Nanobody design against a DUF2344 domain-containing protein

The target is a DUF2344 domain-containing protein from an unclassified Candidatus Omnitrophota bacterium.

Target sequence: MNDIKFPLKVRFYKGNDMRYFSALDLVRVFERALRRTSLPLYFTKGFSPRVKMSFSRALKLGVEGEIEVTFYFTREISADELKGKLSSQLPDGLIMAD

Starting nanobody, numbered sequentially along the chain: QVQLVESGGGLVQAGGSLRLSCAASRRISQFFFMAWFRQAPGKEREFVAKIRSINDSTTYGDSVKGRFTISRDKGKNTVYLQMDSLKPEDTAVYYCAASDSIKGGYTPEDYKYWGQGTQVTVSS

Structure prediction before any mutation:
């Protein structure tokens, strides 16, 4: 029960300066943005817990394009609720898809 | 809730210039497209210009290309339409529009959010 995680797969479009961000850079961008929300984030276990997320495939550096990310929460979260709370926390060049 | 508020309209002589502004209540970088449309009495809304947030590329309707320039200022959270070499046929209510969709296009149906419009009148 206490270790149940709820995945939510969502798409983003990256462009402008975000084109040059590595996967690790994007993880840090998303983690910082998610922590600014009140959403119930699922954290990895261990000595230094991190916000759990995963990318569906390798990112292409230097080009604009779509990325697909799975976020994990401690309760079920709809895409609409996520968009409503996360979009205002994203930097220029990173836009959540419908 | 998204609010778009146009300003800068008015009466101007043919050959003159006006600059329209569209202030947004949400960060303009959150939209895929922002656009200007116009509507003359008895006509449908006509595409004027759009700007794509993800790369700042711009597109113009054929009748205004070379005379109008769309731009944005993220610091002021405002989109502009610089209108030069104005003609009487540019007379219309000008509307600011925004879209959450990557398929922002040339028709009003592509845009989810609209301002109330500002009148531009070009006298001969």
């Amino acid at each position: 029960m206490n270790d149940i995680k709820f995945p939510l797969k969502v798409r983003f479009y990256k462009g402008n300066d975000m084109r040059y961000f590595s996967a690790l850079d994007l993880v840090r961008v998303f983690e910082r943005a998610l922590r600014r929300t009140s959403l119930p984030l699922y954290f990895t276990k261990g000595f230094s817990p991190r916000v759990k997320m995963s990318f569906s495939r390798a990112l292409k550096l230097g080009v604009e394009g779509e990325i697909e990310v799975t976020f994990y929460f401690t309760r079920e979260i709809s895409a609409d609720e996520l968009k409503g709370k996360l979009s205002s926390q994203l930097p220029d060049g990173l836009i959540m898809a419908d | 809730q998204v609010q778009l508020v146009e300003s800068g309209g008015g009466l101007v002589q043919a050959g003159g210039s006006l600059r329209l502004s569209c202030a947004a209540s949400r960060r303009i970088s959150q939209f895929f497209f922002m656009a200007w449309f116009r509507q003359a009495p008895g006509k449908e809304r006509e595409f004027v210009a759009k700007i794509r947030s993800i790369n700042d590329s711009t597109t113009y309707g054929d009748s205004v290309k070379g005379r109008f320039t769309i731009s944005r200022d993220k610091g002021k959270n405002t989109v502009y339409l610089q209108m030069d070499s104005l003609k009487p046929e540019d007379t219309a209510v000008y509307y600011c529009a925004a879209s959450d969709s990557i398929k922002g296009g040339y028709t009003p149906e592509d845009y989810k959010y609209w301002g109330q419009g500002t009148q531009v009148t070009v006298s001969s």

All structures and binding outcomes here come from computation rather than experiment.

Changing the binder from S to D at position 29 and D to S at position 100 is predicted to be favorable for binding. In CDR3, D100 only grazes the target's K83 and D98, whereas S100 hydrogen bonds to K83. Removing an acid near D98 may help, yet in CDR1 the new D29 puts a like charge beside the target's D92, where S29 simply packed. Neither change can be credited alone, and both enter the baseline, the best design so far.

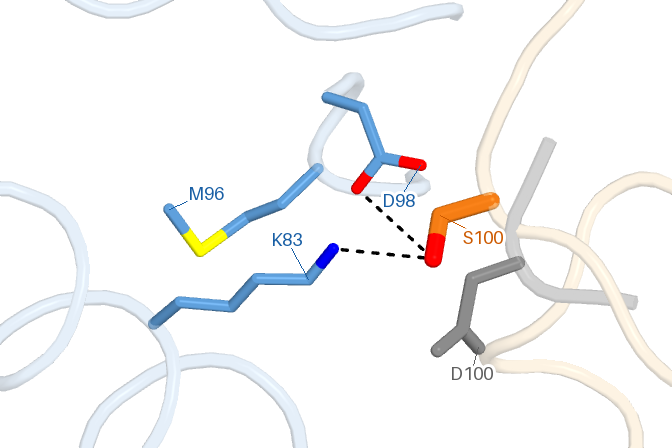
D to S at position 100 near target K83, M96 and D98, with the old side chain gray, the new one orange and target residues blue. Each close-up shows one of several predicted models, with close polar atoms joined by dashes; the text follows the consensus of the predictions, so the two can differ.

The next change is R to K at position 52, and the binder's predicted hold is looser. In CDR2, R52 forms a salt bridge with the target's E64 and a hydrogen bond to its Y13. Lysine keeps the charge but hardly reaches either, suggesting that arginine's length and broad guanidinium group matter. The baseline stays.

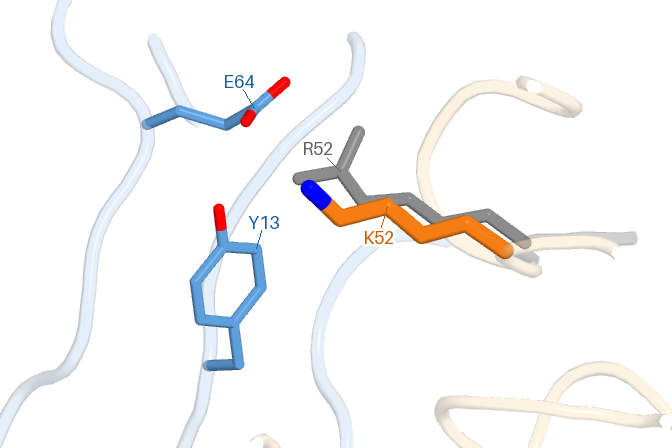
R to K at position 52, with target Y13 and E64.

The binder is changed by R to G at position 52, and a large impairment is predicted. Glycine has no side chain to offer the target's E64 or Y13 and makes no stable contact. Losing the charge as well as the reach may explain why it fares worse than lysine. It is dropped.

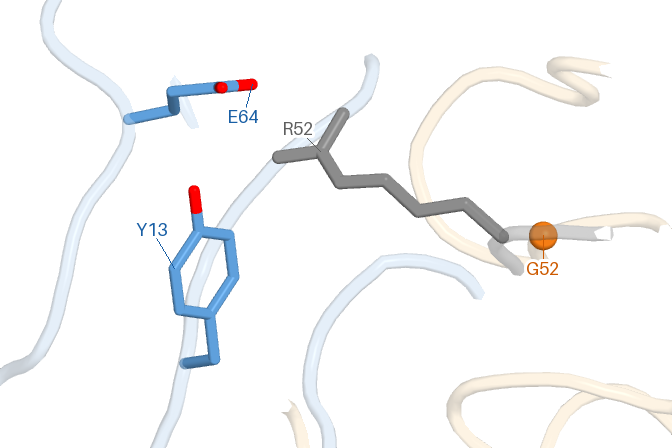
R to G at position 52, with target Y13 and E64.

Judged against the baseline, R to I at position 27 with R to M at position 52 confers greatly diminished predicted binding. The mutant has no reliable pose and is discarded. In the baseline, R27 in CDR1 hydrogen bonds to the backbone of the target's S88 and L90. Isoleucine's side chain cannot do that, nor can methionine form the salt bridge to E64, so either loss could be responsible.

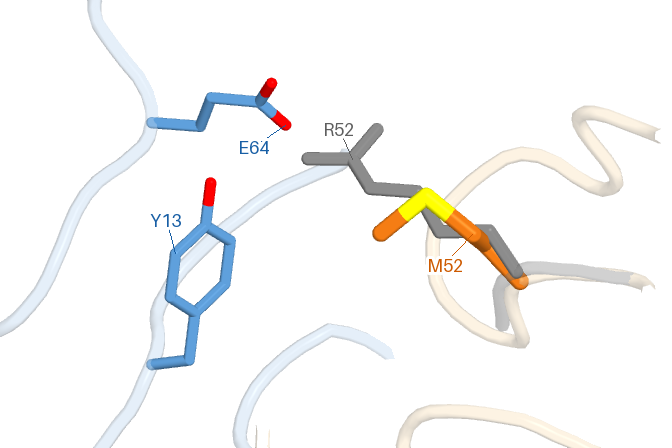
R to M at position 52, laid onto the baseline pose, with target Y13 and E64.

Combining D to N at position 29 with F to I at position 32 severely impairs predicted binding. No dependable pose emerges, and the baseline stands. The binder's F32, in CDR1, normally rests against the target's Y13, and isoleucine may be a poor substitute for its ring. Asparagine removes the like charge near the target's D92, but its own effect cannot be separated.

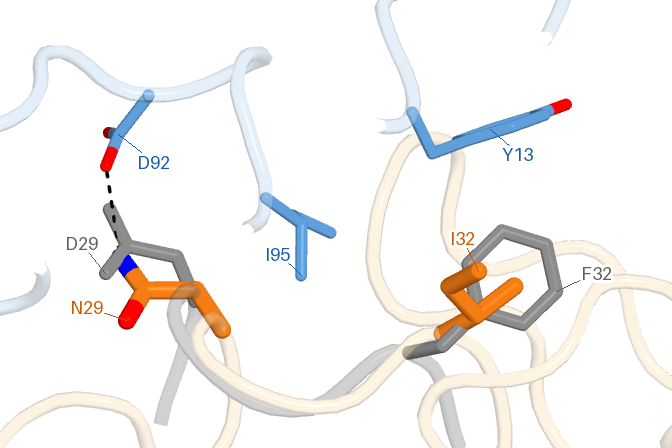
F to I at position 32 and D to N at position 29, with target Y13, D92 and I95.

S to G at position 101, compared with the baseline, produces tighter predicted binding. Both residues hydrogen bond to the target's D98 through the backbone, so the serine side chain seems dispensable. Glycine may let CDR3 settle more comfortably: the binder's S100 gains a backbone hydrogen bond to K83. Farther away, the binder's F32 regains packing on the target's I95, while I54 loses it. G101 joins the baseline.

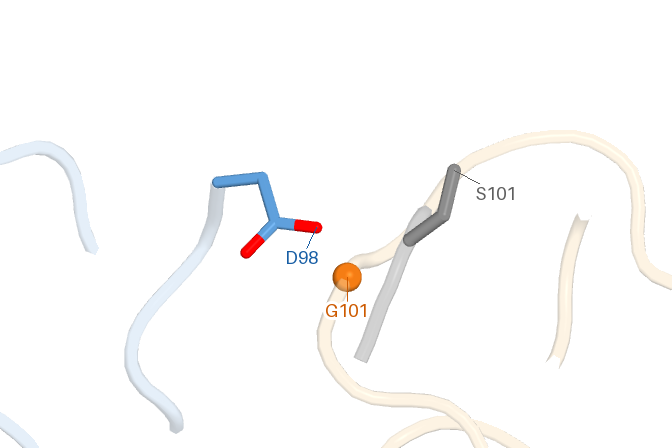
S to G at position 101, with target D98.

I to L at position 54 together with I to P at position 102 is favorable for predicted binding. In CDR2, I54 lies against the target's Y13, G15, N16 and G93. L54 packs on Y13, K14, G15, G93 and I95 and makes a backbone-to-backbone hydrogen bond with N16, much as I54 did in the starting design. In CDR3, P102 keeps isoleucine's contact with the target's Y13 but gives up E66 and A97. Leucine's shape or proline's rigidity could explain the gain, and both are carried forward.

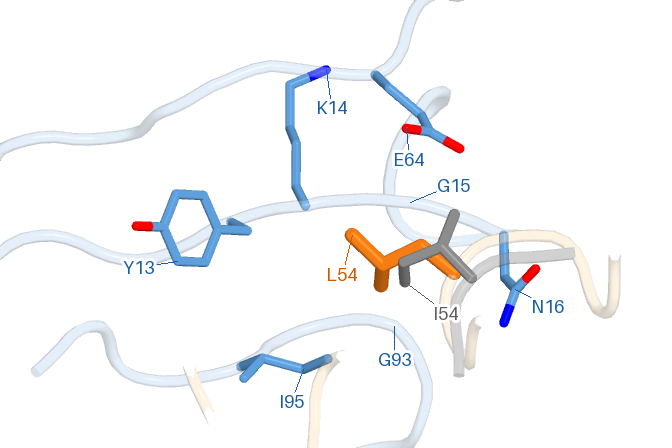
I to L at position 54, with target Y13, K14, G15, N16, E64, G93 and I95.

With D to N at position 29 and P to L at position 102, the modelled hold is much looser. N29 sheds the like charge and hydrogen bonds to the backbone of the target's L90 and P91, while L102 still packs on Y13. The target's D92 trades its salt bridge with framework K74 for one with R72, and the binder's L54 and S100 lose contact with K14 and K83, respectively. These shifts do not clearly explain so large a drop. Neither change is kept.

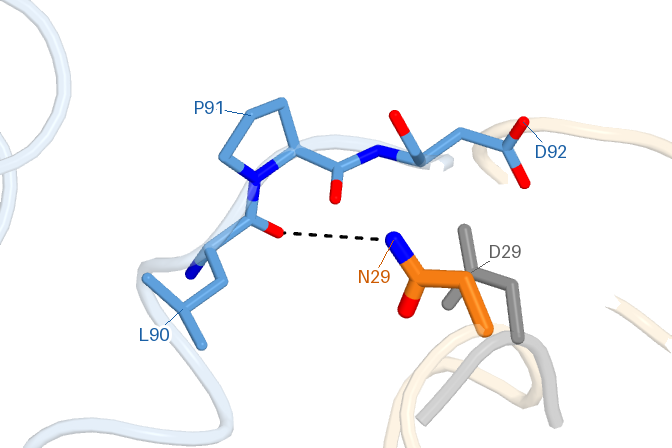
D to N at position 29, with target L90, P91 and D92.

The binder is changed by F to T at position 33 and Y to D at position 106, with no net effect on predicted binding. Neither position, in CDR1 and CDR3 respectively, touches the target consistently before or after, which probably explains the tolerance. The baseline is retained.

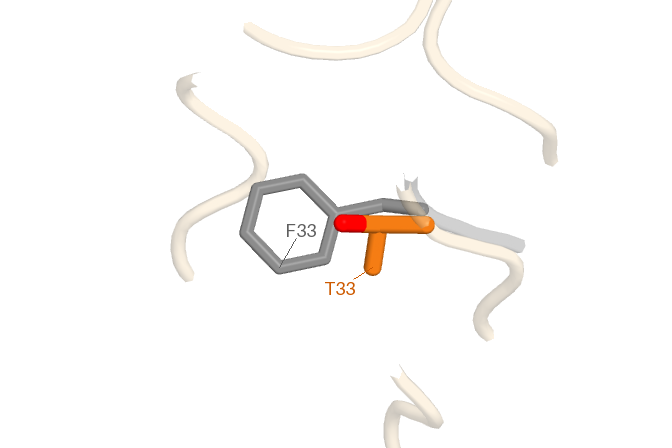
F to T at position 33, with no target residue close enough to draw.

Against the baseline, N to D at position 55 with S to R at position 100 confers diminished predicted binding. In CDR2, N55 only brushes the target's N16 and E64, and D55 brings a negative charge close to E64. R100 packs on the target's D98 but loses serine's hydrogen bond to K83. Either could hurt, and both are dropped.

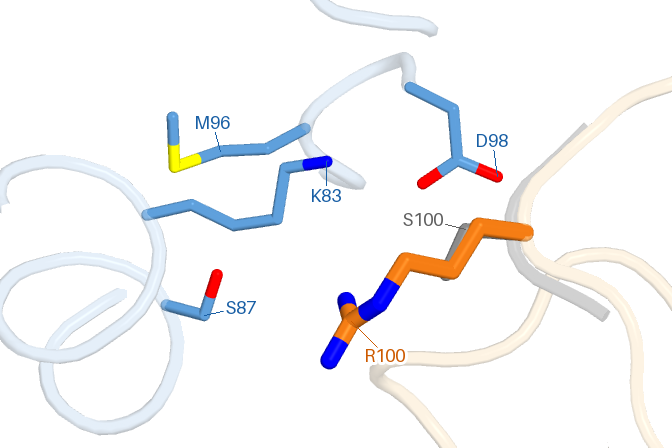
S to R at position 100, with target K83, S87, M96 and D98.

Pairing D to S at position 29 with L to V at position 54 sharply impairs predicted binding. The mutant cannot be placed with confidence and is set aside. Valine may be too short to span the target patch from Y13 to I95 that leucine covers, though the binder also loses D29 beside the target's D92.

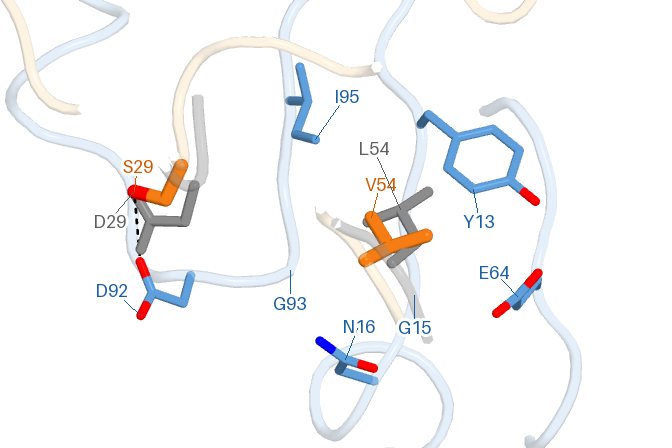
L to V at position 54 and D to S at position 29, with target Y13, G15, N16, E64, D92, G93 and I95.

Y to D at position 106 alone produces about equivalent predicted binding. Neither residue makes a lasting target contact. The binder's L54 loses some packing and S100 loses its hydrogen bond to the target's K83, so these contacts can apparently vary at little cost. The baseline does not move.

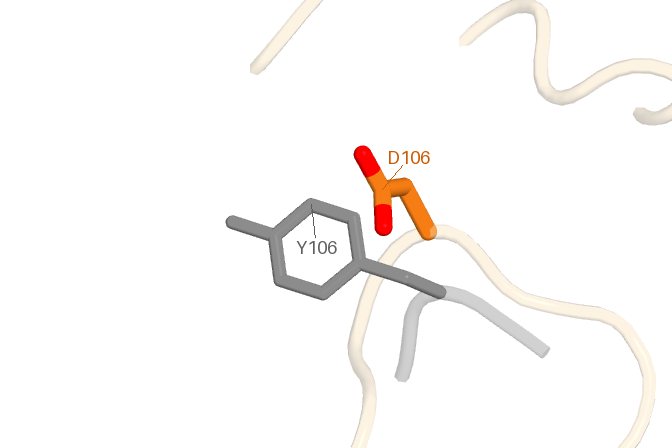
Y to D at position 106, with no target residue close enough to draw.

D to P at position 29 with L to M at position 54 is strongly unfavorable for predicted binding. M54 reproduces leucine's contacts, but P29 leaves the target's D92 and barely reaches S87. The pose shifts, the binder's R27 loses its hydrogen bonds to S88 and L90, and R72 replaces K74 opposite D92. Proline may distort CDR1, although methionine is not tested alone. The mutant is discarded.

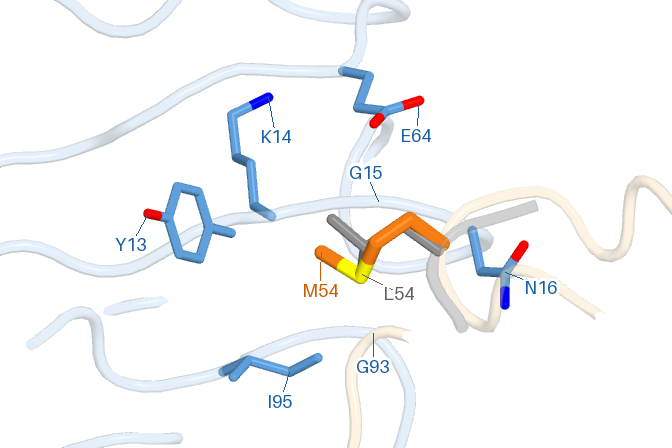
L to M at position 54, with target Y13, K14, G15, N16, E64, G93 and I95.

For R to D at position 52, the predicted hold is far looser. No credible pose is found. The salt bridge to the target's E64 would give way to facing acids, consistent with a preference for a long, positive side chain here. R52 stays.

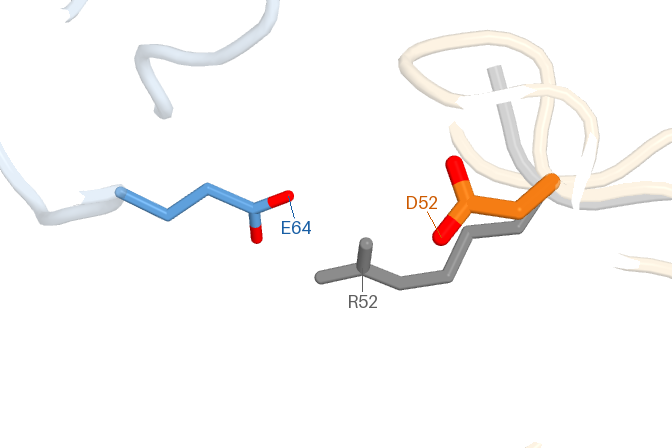
R to D at position 52, laid onto the baseline pose, with target E64.

The binder is changed by F to T at position 33 alone, and no net effect is predicted. Neither side chain engages the target steadily. Nearby, the binder's Q30 swaps packing on the target's S87 for a hydrogen bond to the L94 backbone, without evident benefit. The baseline keeps F33.

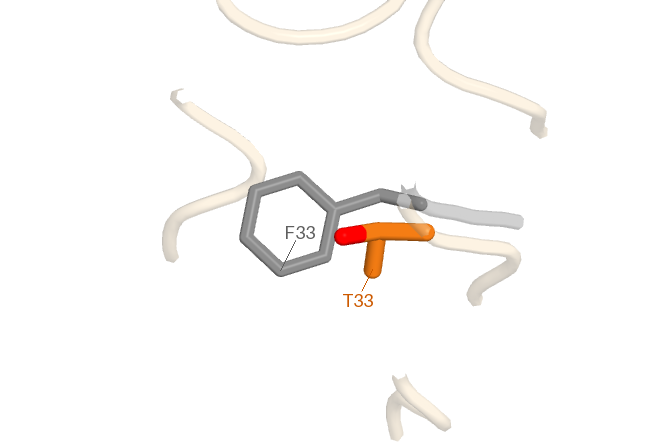
F to T at position 33, with no target residue near enough to show.

Relative to the baseline, D to G at position 29 with L to V at position 54 confers greatly diminished predicted binding. Valine again appears in a mutant with no trustworthy pose, which suggests that it underfills the target surface around Y13 and I95. Glycine could also loosen CDR1 beside the target's D92. Neither is carried forward.

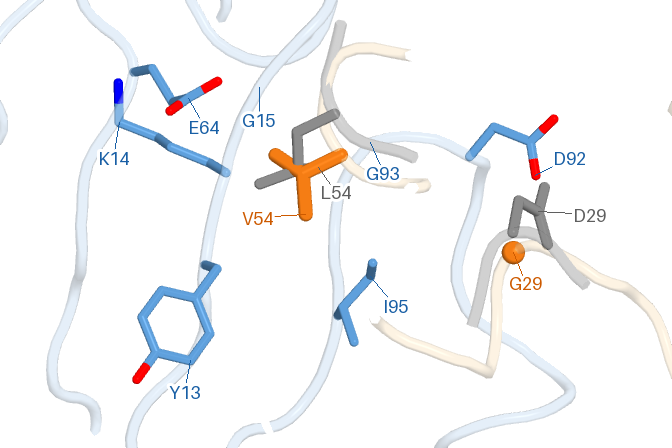
L to V at position 54 and D to G at position 29, with target Y13, K14, G15, E64, D92, G93 and I95.

R to H at position 27 severely impairs predicted binding. This change alone leaves no convincing pose. Histidine is shorter and mostly uncharged, so it probably cannot replace arginine's hydrogen bonds to the backbone of S88 and L90, where a target helix ends. R27 stays.

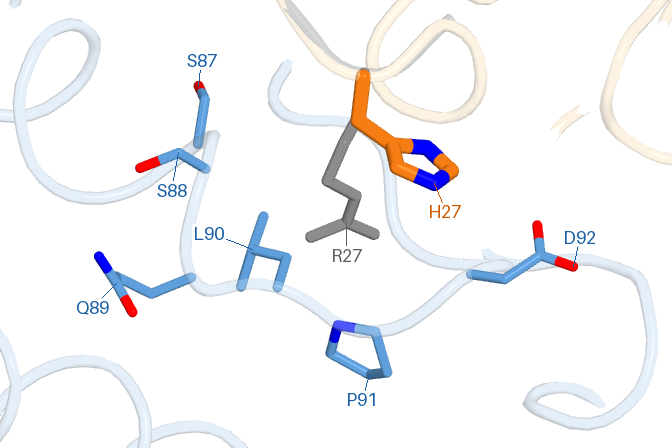
R to H at position 27, laid onto the baseline pose, with target S87, S88, Q89, L90, P91 and D92.

D to S at position 29 with S to V at position 100 produces looser predicted binding than the baseline. S29 replaces the like charge with a hydrogen bond to the target's D92, while V100 packs on D98 and cannot hydrogen bond to K83 through its side chain. A nonpolar group may suit this charged spot poorly, though the changes are not separated. Both are dropped.

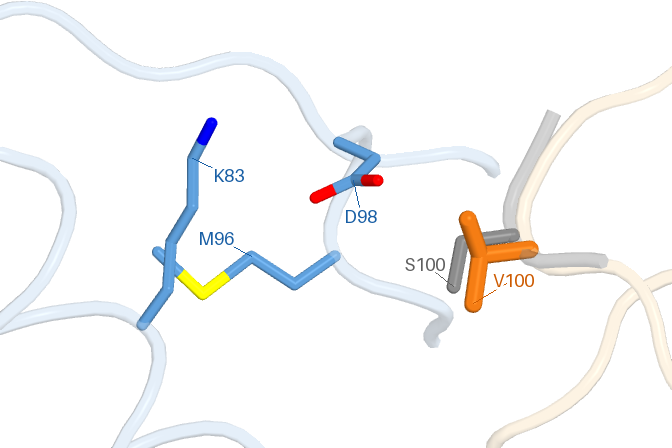
S to V at position 100, with target K83, M96 and D98.

The best design overall carries D29, L54, S100, G101 and P102. It is predicted to bind far better than the starting nanobody, with moderate confidence in the modelled interface.

Final sequence: QVQLVESGGGLVQAGGSLRLSCAASRRIDQFFFMAWFRQAPGKEREFVAKIRSLNDSTTYGDSVKGRFTISRDKGKNTVYLQMDSLKPEDTAVYYCAASSGPKGGYTPEDYKYWGQGTQVTVSS

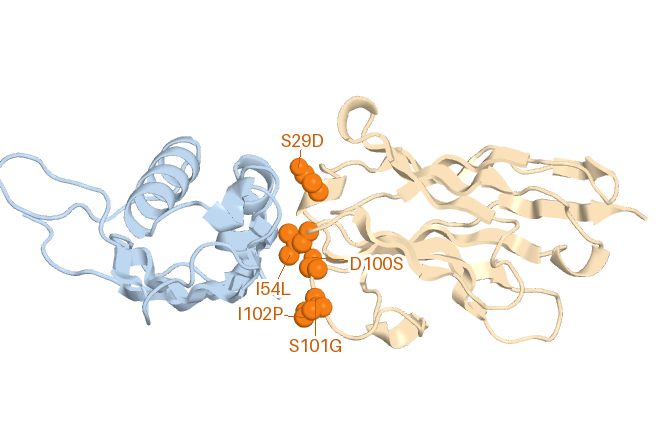
The final complex, with the target pale blue, the binder pale orange and side chains that differ from the start as orange spheres.

The predictions most clearly favor arginine at binder positions 27 and 52, reaching the target's S88 and L90 backbone and its E64, respectively. Between them, they favor hydrophobic packing around the target's Y13 and I95, supplied by F32, L54 and P102. In CDR3, they favor glycine at 101 and, less certainly, a small polar residue at 100 facing the target's K83. D29 persists despite neighboring the target's D92, which pairs with framework K74, but every replacement comes with another change, so its value is unresolved. Positions 33 and 106 tolerate the changes tried. The predictions argue against replacing either arginine and, on evidence from paired changes only, against valine at 54, proline at 29 and an acid at 55 beside the target's E64.